# Nanobody variants against Cas2

The target was the CRISPR-associated endoribonuclease Cas2 from Pseudomonadota.

Target sequence: MKWIIAYDIADKKRLTRAHRYLRNIAIPLQNSTFLFSGSLKALETHFAVLTANLNAKEDDVRAYPLYGKLYNLGQRALPEGILLIDFPETHLARLPENP

Starting nanobody, numbered sequentially along the chain: QVQLVESGGGLVQAGGSLRLSCAASGLTFSSYTMAWFRRAPGKEREFVAAIFGSTGITYYADSVKGRFTISRDHAKNTVSLQMNSLRPEDTAVYYCAALRLMLTNRWYLEDSYAYWGQGTRVTVSA

Co-folded model of the target and the binder:
Amino acid sequence: MKWIIAYDIADKKRLTRAHRYLRNIAIPLQNSTFLFSGSLKALETHFAVLTANLNAKEDDVRAYPLYGKLYNLGQRALPEGILLIDFPETHLARLPENP
Amino acid sequence: QVQLVESGGGLVQAGGSLRLSCAASGLTFSSYTMAWFRRAPGKEREFVAAIFGSTGITYYADSVKGRFTISRDHAKNTVSLQMNSLRPEDTAVYYCAALRLMLTNRWYLEDSYAYWGQGTRVTVSA
Repeated sequence: MKWIIAYDIADKKRLTRAHRYLRNIAIPLQNSTFLFSGSLKALETHFAVLTANLNAKEDDVRAYPLYGKLYNLGQRALPEGILLIDFPETHLARLPENP
Repeated sequence: QVQLVESGGGLVQAGGSLRLSCAASGLTFSSYTMAWFRRAPGKEREFVAAIFGSTGITYYADSVKGRFTISRDHAKNTVSLQMNSLRPEDTAVYYCAALRLMLTNRWYLEDSYAYWGQGTRVTVSA
């Protein structure tokens, strides 16, 4: 299973620590965005470590599951921050009906 | 489609207890964060408690910590809020909410939640 991890961390020291941790377990897609491959249980364990020293009022960390295929809608340039590493050839596959 | 239905609200004396229930349909409990929020008269909706993922990690607002317990029953697909040592300031409409397939360190923000119940009224008399 694949996951998008995105973050917005206010403090430079906390940001550097979080980025270093994420580089050890995931693939950087762009600034503040990583691709994680693993189970929900594995992700929850990493998420607990990642967020243990964050300030919940100032820092925002999220992880979203990637289901099925990624879609490039509208045929325009991909939004910055999304890199399709394992995406199937068929970019216009149908959207999930009920995520 | 996802539906959340709260029940168990009512009138109770200060110091008393109530147990709220939220029946969930159209979602798989183990992949969601379930939460309770409340809206007191004249105030904005505020976070009360959350229960997270398959591990059941829980979070509580400081104002209810030690008095309220969130739990879930996977077999019945229900989320419960046991409220003990109730105070008049706990008077509010209580809402069940669900956060779709996402991990966040911001479980306390209502904007993180995609699905909401209609609410159940709790009144705590002095």

Every structure and every effect on binding described here was computed, and none was measured in an experiment.

## 1. F52K/N105I

The double mutation F52K/N105I ranked lower than the starting nanobody, which served as the baseline. It put a positive charge in place of an aromatic ring in CDR2 and a branched hydrocarbon in place of an amide in CDR3. Neither design could be placed reliably on Cas2, so contacts did not explain the result, and the two effects could not be separated.

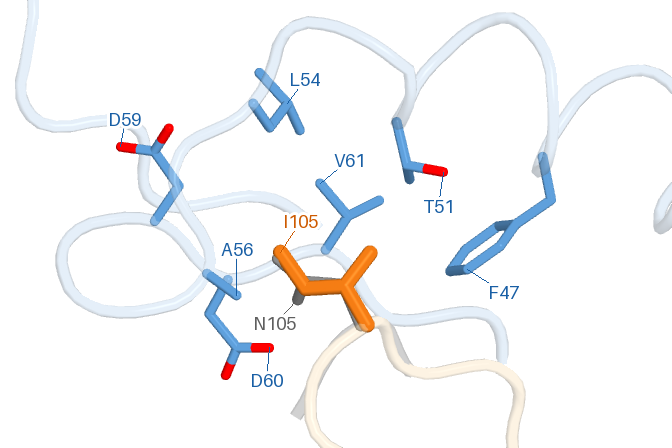
N105I is shown with the old side chain in gray, the new one in orange, and target residues including Phe47, Thr51, Asp59 and Val61 in blue. Throughout, dashed lines are the polar contacts of just the one model drawn; the text follows the consensus of the predictions, so the two can differ.

## 2. L101V

L101V, in CDR3, was predicted to be harmless but no improvement. Valine kept the position hydrophobic while shortening the side chain. The binding geometry was uncertain with either residue, and the baseline kept Leu101.

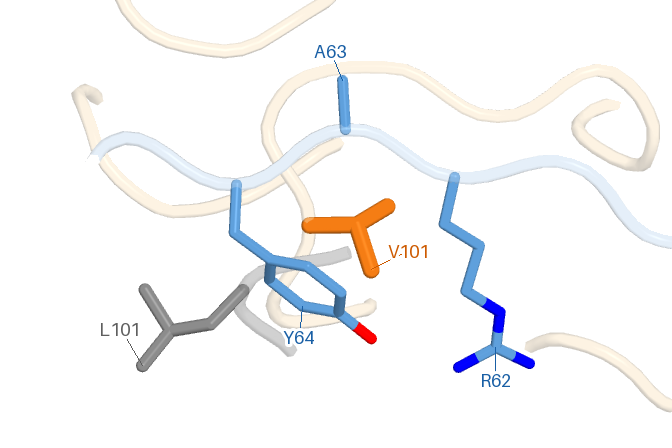
L101V is shown beside target Arg62, Ala63 and Tyr64, with the old binder laid onto the new pose.

## 3. N105L

With N105L in CDR3, predicted affinity decreased. Leucine is close to asparagine in size, but its side chain cannot form hydrogen bonds. This suggested that the polar amide mattered, although there was no dependable model of either complex to identify a partner. Asn105 stayed.

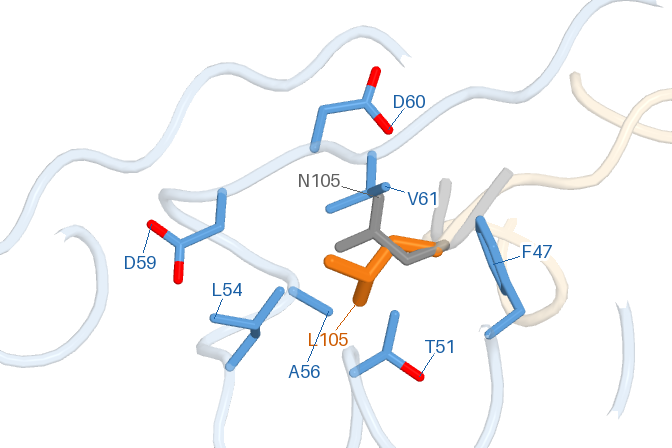
N105L is shown among target Phe47, Thr51, Ala56, Asp59 and Val61.

## 4. T104W

The CDR3 mutation T104W came out behind in the prediction and was dropped. A large indole replaced a small hydroxyl-bearing side chain. The loop may have accommodated the bulk poorly, but neither design had a trustworthy placement in which to check for crowding.

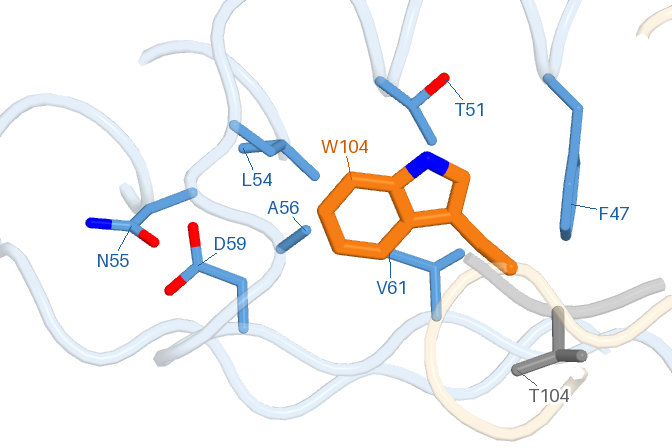
T104W is shown with target Phe47, Thr51, Leu54 and Val61.

## 5. R100W/R106Y

R100W/R106Y was inferior to the baseline by the score. Both CDR3 arginines became aromatic residues, which removed positive charge and added broad rings to the loop. With the complex poorly defined before and after, the loss could not be traced to a contact or to either mutation. Both arginines were retained.

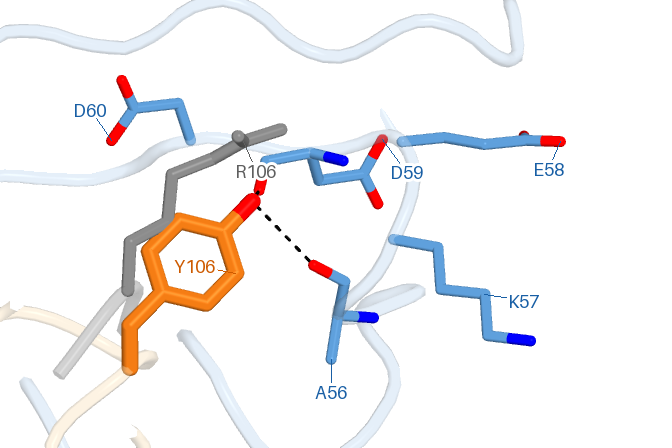
R106Y is shown beside the target stretch from Ala56 to Asp60.

## 6. L103S

L103S was predicted to be harmful. Serine took away most of the hydrophobic surface at this CDR3 position, so a plausible inference was that a nonpolar side chain was useful there. The modelled placements were too uncertain to confirm this, and the baseline was unchanged.

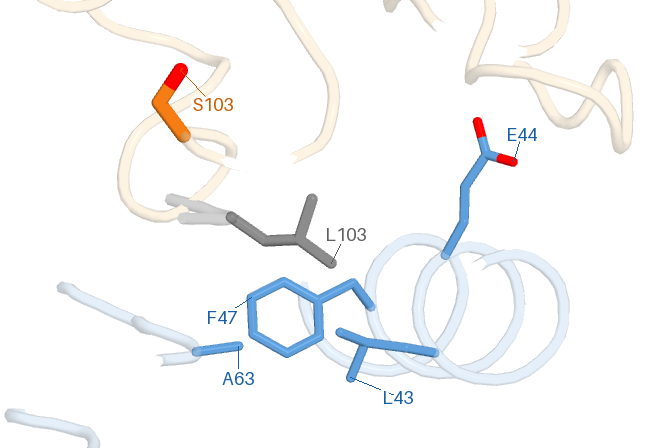
L103S is shown with target Leu43, Glu44, Phe47 and Ala63.

## 7. R106S

The R106S variant ranked lower and was set aside. Unlike variant 5, it isolated the loss of the nanobody's Arg106, which suggested that the length or charge of this CDR3 residue contributed. No partner could be assigned, since neither design settled convincingly on the target.

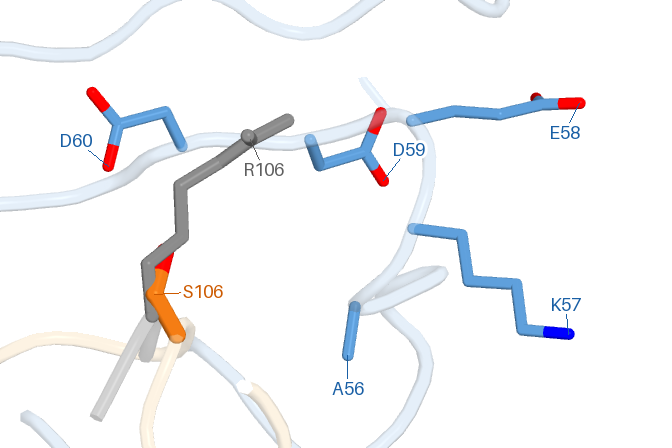
R106S is shown near target Ala56, Lys57, Glu58, Asp59 and Asp60.

## 8. L103F

With L103F in CDR3, predicted affinity increased, and this variant became the baseline. Unlike the starting nanobody, it had a well-defined position on Cas2. Its Phe103 lay against target Leu40, Leu43, Glu44 and Phe47 on a helix, Ala63 on a strand, and Trp3.

This largely nonpolar patch suited a hydrophobic side chain, in keeping with the loss on introducing serine. The ring may have helped anchor the loop in this background, though there were no reliable leucine contacts for comparison.

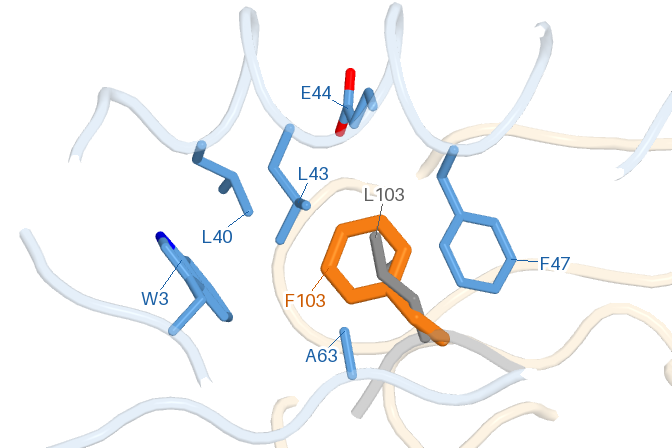
L103F is shown among target Trp3, Leu40, Leu43, Glu44, Phe47 and Ala63.

## 9. S112E

S112E left predicted affinity about where it was. In the baseline, Ser112 of CDR3 had no consistent contact with Cas2. The new glutamate lay near target Asp60, another negative charge, and so had no evident attraction to offer. Any repulsion seemed to cost little. The mutation was not adopted at this step.

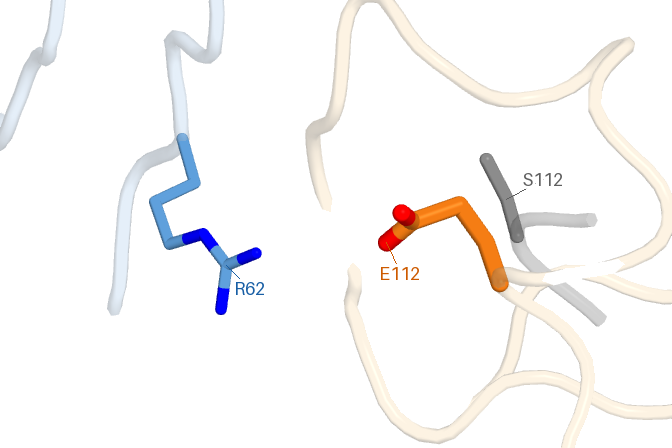
S112E is shown with target Arg62.

## 10. T55S

T55S, in CDR2, came out behind the baseline in the prediction. The nanobody's Thr55 had rested against target Leu40 and Glu44, whereas the serine variant could no longer be positioned with confidence. Serine keeps the hydroxyl but lacks the methyl group, so lost packing may have mattered in this background. The baseline stayed as it was.

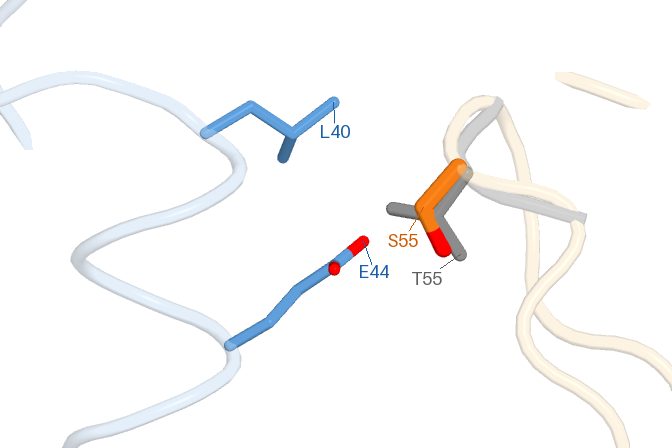
T55S is shown beside target Leu40 and Glu44, with the variant laid onto the earlier design's pose.

## 11. T55N/N105L

T55N/N105L ranked far lower and was discarded. In the baseline, Thr55 of CDR2 touched target Leu40 and Glu44. Asn105 of CDR3 lay against target Thr51, hydrogen-bonded to the backbone of Asp59 and Val61, and also paired its own backbone with that of Val61.

The variant had no reliable binding geometry. Leucine could not have reproduced the amide's hydrogen bonds and had already been unfavorable alone in variant 3, but how much of this larger loss came from T55N was unknown.

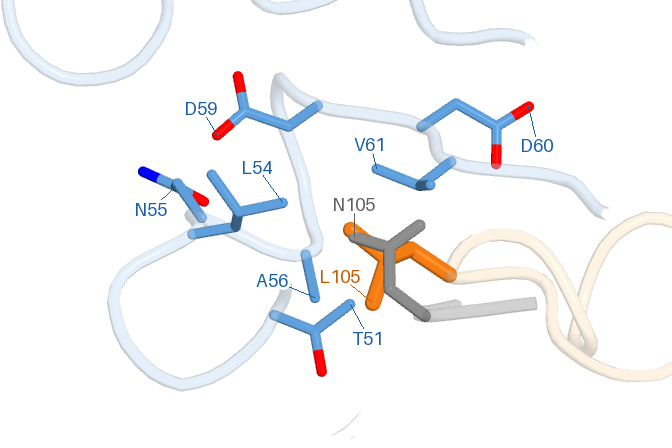
N105L is shown with target Thr51, Ala56, Asp59, Asp60 and Val61.

## 12. T55S/S112E

The combination T55S/S112E was superior by the score and joined Phe103 in the new baseline. Where Thr55 had only leaned on target Leu40 and Glu44, Ser55 touched Glu44 and hydrogen-bonded to it through both side chain and backbone. At position 112, where serine had lacked a steady partner, glutamate formed a salt bridge with target Arg62.

Elsewhere in CDR2, Phe52 gained contact with target Glu44, while Ser54 met target Lys41 and made a backbone hydrogen bond to Glu44. In CDR3, Leu101 lost contact with target Tyr64, and Met102 with target Trp3.

Neither mutation had helped alone, so the gain belonged to the pair. Together they may have favored a shifted fit in which CDR2 cupped the target's carboxylate while Glu112 reached an opposite charge.

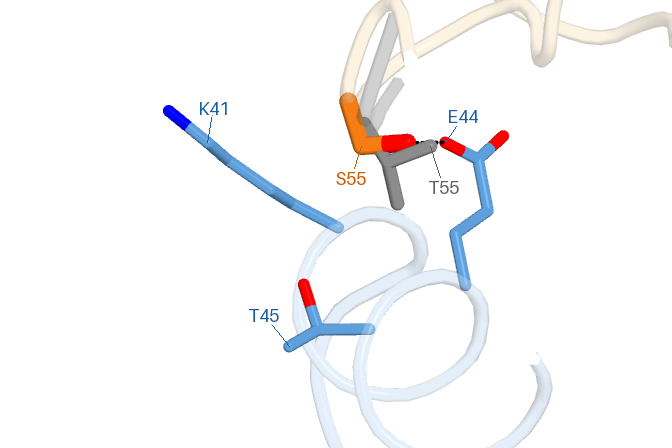
T55S is shown near target Lys41, Glu44 and Thr45, with the old binder laid onto the new pose.

## 13. S31T

The CDR1 mutation S31T was predicted to be harmful and was not kept. Ser31 had only grazed target Leu40, yet with an added methyl group the placement of the nanobody became uncertain. Such a marginal contact did not explain the loss.

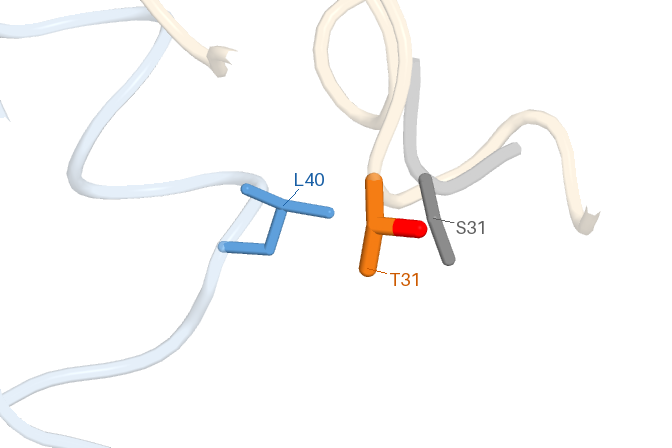
S31T is shown beside target Leu40, with the variant laid onto the earlier design's pose.

## 14. N105G

N105G decreased predicted affinity. Glycine preserved the main-chain hydrogen bond with target Val61 but gave up the asparagine's contact with Thr51 and its side-chain bonds to the backbone of Asp59 and Val61. The nanobody's Phe103 also lost contact with target Leu40, Leu43 and Ala63, while its Ser54 gained a hydrogen bond to the backbone of target Lys41.

Taken with the leucine result, this suggested that the amide helped hold CDR3 in place. Asn105 remained in the baseline.

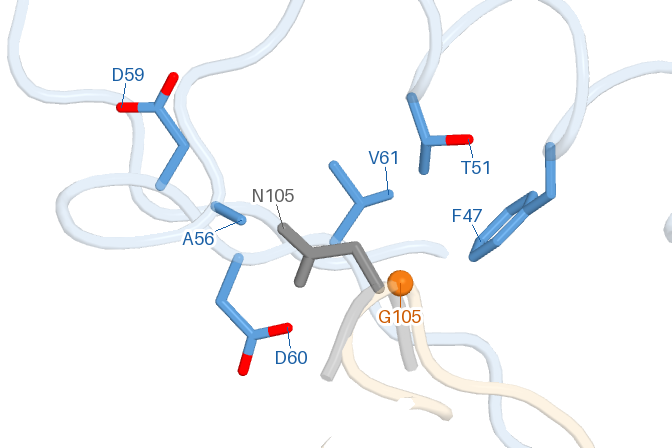
N105G is shown among target Phe47, Thr51, Asp59 and Val61.

## 15. F103L

F103L, which restored the starting CDR3 residue, came out far ahead in the prediction and became the baseline. Leu103 kept the contacts with target Leu43, Glu44 and Phe47, along with a main-chain hydrogen bond to Ala63. It shed the ring's packing against Trp3, Leu40 and Ala63.

A smaller footprint did not by itself explain so large a gain. Phenylalanine had ranked above leucine before T55S/S112E was present, so the preference depended on the background. Perhaps the smaller side chain fitted with less strain once the new polar contacts positioned the nanobody.

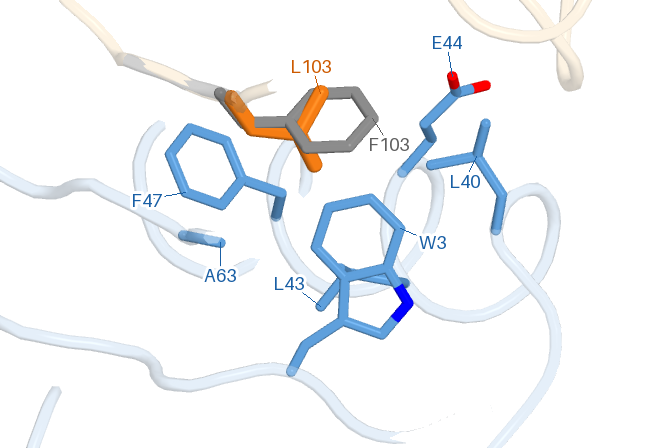
F103L is shown among target Trp3, Leu40, Leu43, Glu44, Phe47 and Ala63.

## 16. S30Y/S54K

S30Y/S54K was far inferior by the score and was not carried forward. In CDR1, Tyr30 only brushed target Leu40, as serine had. In CDR2, Lys54 retained the contacts with target Leu40 and Lys41 and the backbone hydrogen bond to Glu44. Elsewhere, the nanobody's Ile57 lost contact with target Ala48, and its Met102 with target Arg62.

A positive charge beside Lys41, or extra bulk at either site, may have disturbed the fit, but neither mutation was tested alone.

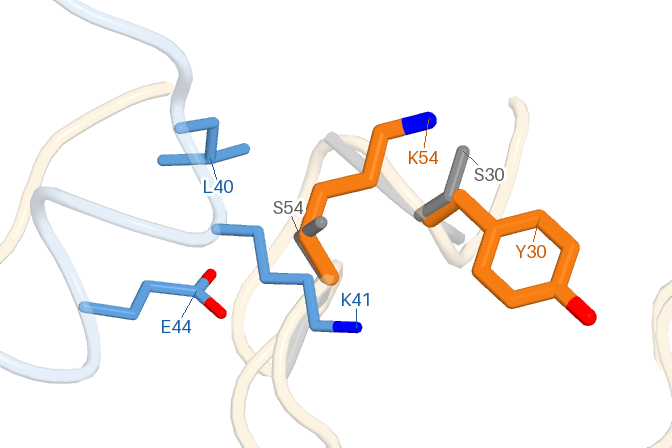
S54K and S30Y are shown with target Leu40, Lys41 and Glu44.

## The best-ranked design

Variant 15 was the best overall. It differed from the start only by T55S/S112E, yet it ranked far higher and had a confidently predicted interface.

Final sequence: QVQLVESGGGLVQAGGSLRLSCAASGLTFSSYTMAWFRRAPGKEREFVAAIFGSSGITYYADSVKGRFTISRDHAKNTVSLQMNSLRPEDTAVYYCAALRLMLTNRWYLEDEYAYWGQGTRVTVSA

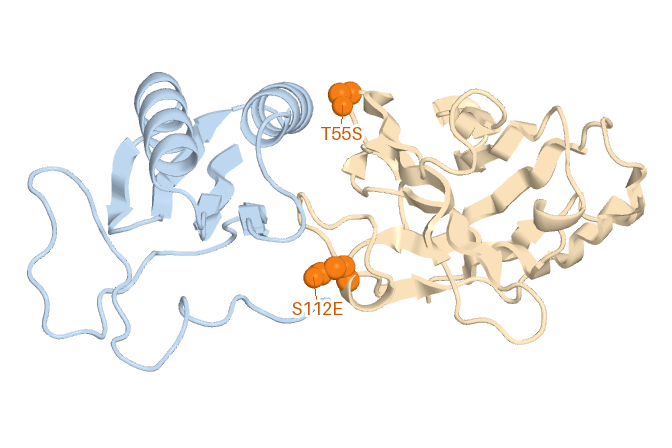
The whole final complex is shown with the target in pale blue, the binder in pale orange, and the side chains that differ from the start as orange spheres.

## What the predictions favored for Cas2

CDR2 and CDR3 carried the modelled interface. CDR2 centered on target Glu44, which took hydrogen bonds from the backbones of Gly53, Ser54 and Ser55 and from the Ser55 hydroxyl. The nanobody's Phe52 also lay against Glu44, and its Ile57 against Ala48. Serine at 55 was favored together with glutamate at 112, which paired with target Arg62.

In CDR3, the predictions favored a hydrophobic residue at 103 against target Leu43 and Phe47, with leucine preferred once T55S/S112E was present. Leu101 covered target Pro65, and Met102 covered target Arg62 and Tyr64. The next part of the loop supplied polar groups to the target's backbone: Asn105 bonded to Asp59 and Val61, Tyr108 to Ala56, and Arg106 to Ala56, Lys57 and Asp59. Arg106 also formed a salt bridge with target Asp60, consistent with a preference for a long, positive side chain.

The predictions disfavored replacing the amide at 105, shrinking 103 or 106 to serine, and introducing tryptophan at 104, threonine at 31 or the S30Y/S54K pair. Preferences at 55, 103 and 112 depended on the rest of the sequence, so these positions were best judged in combination.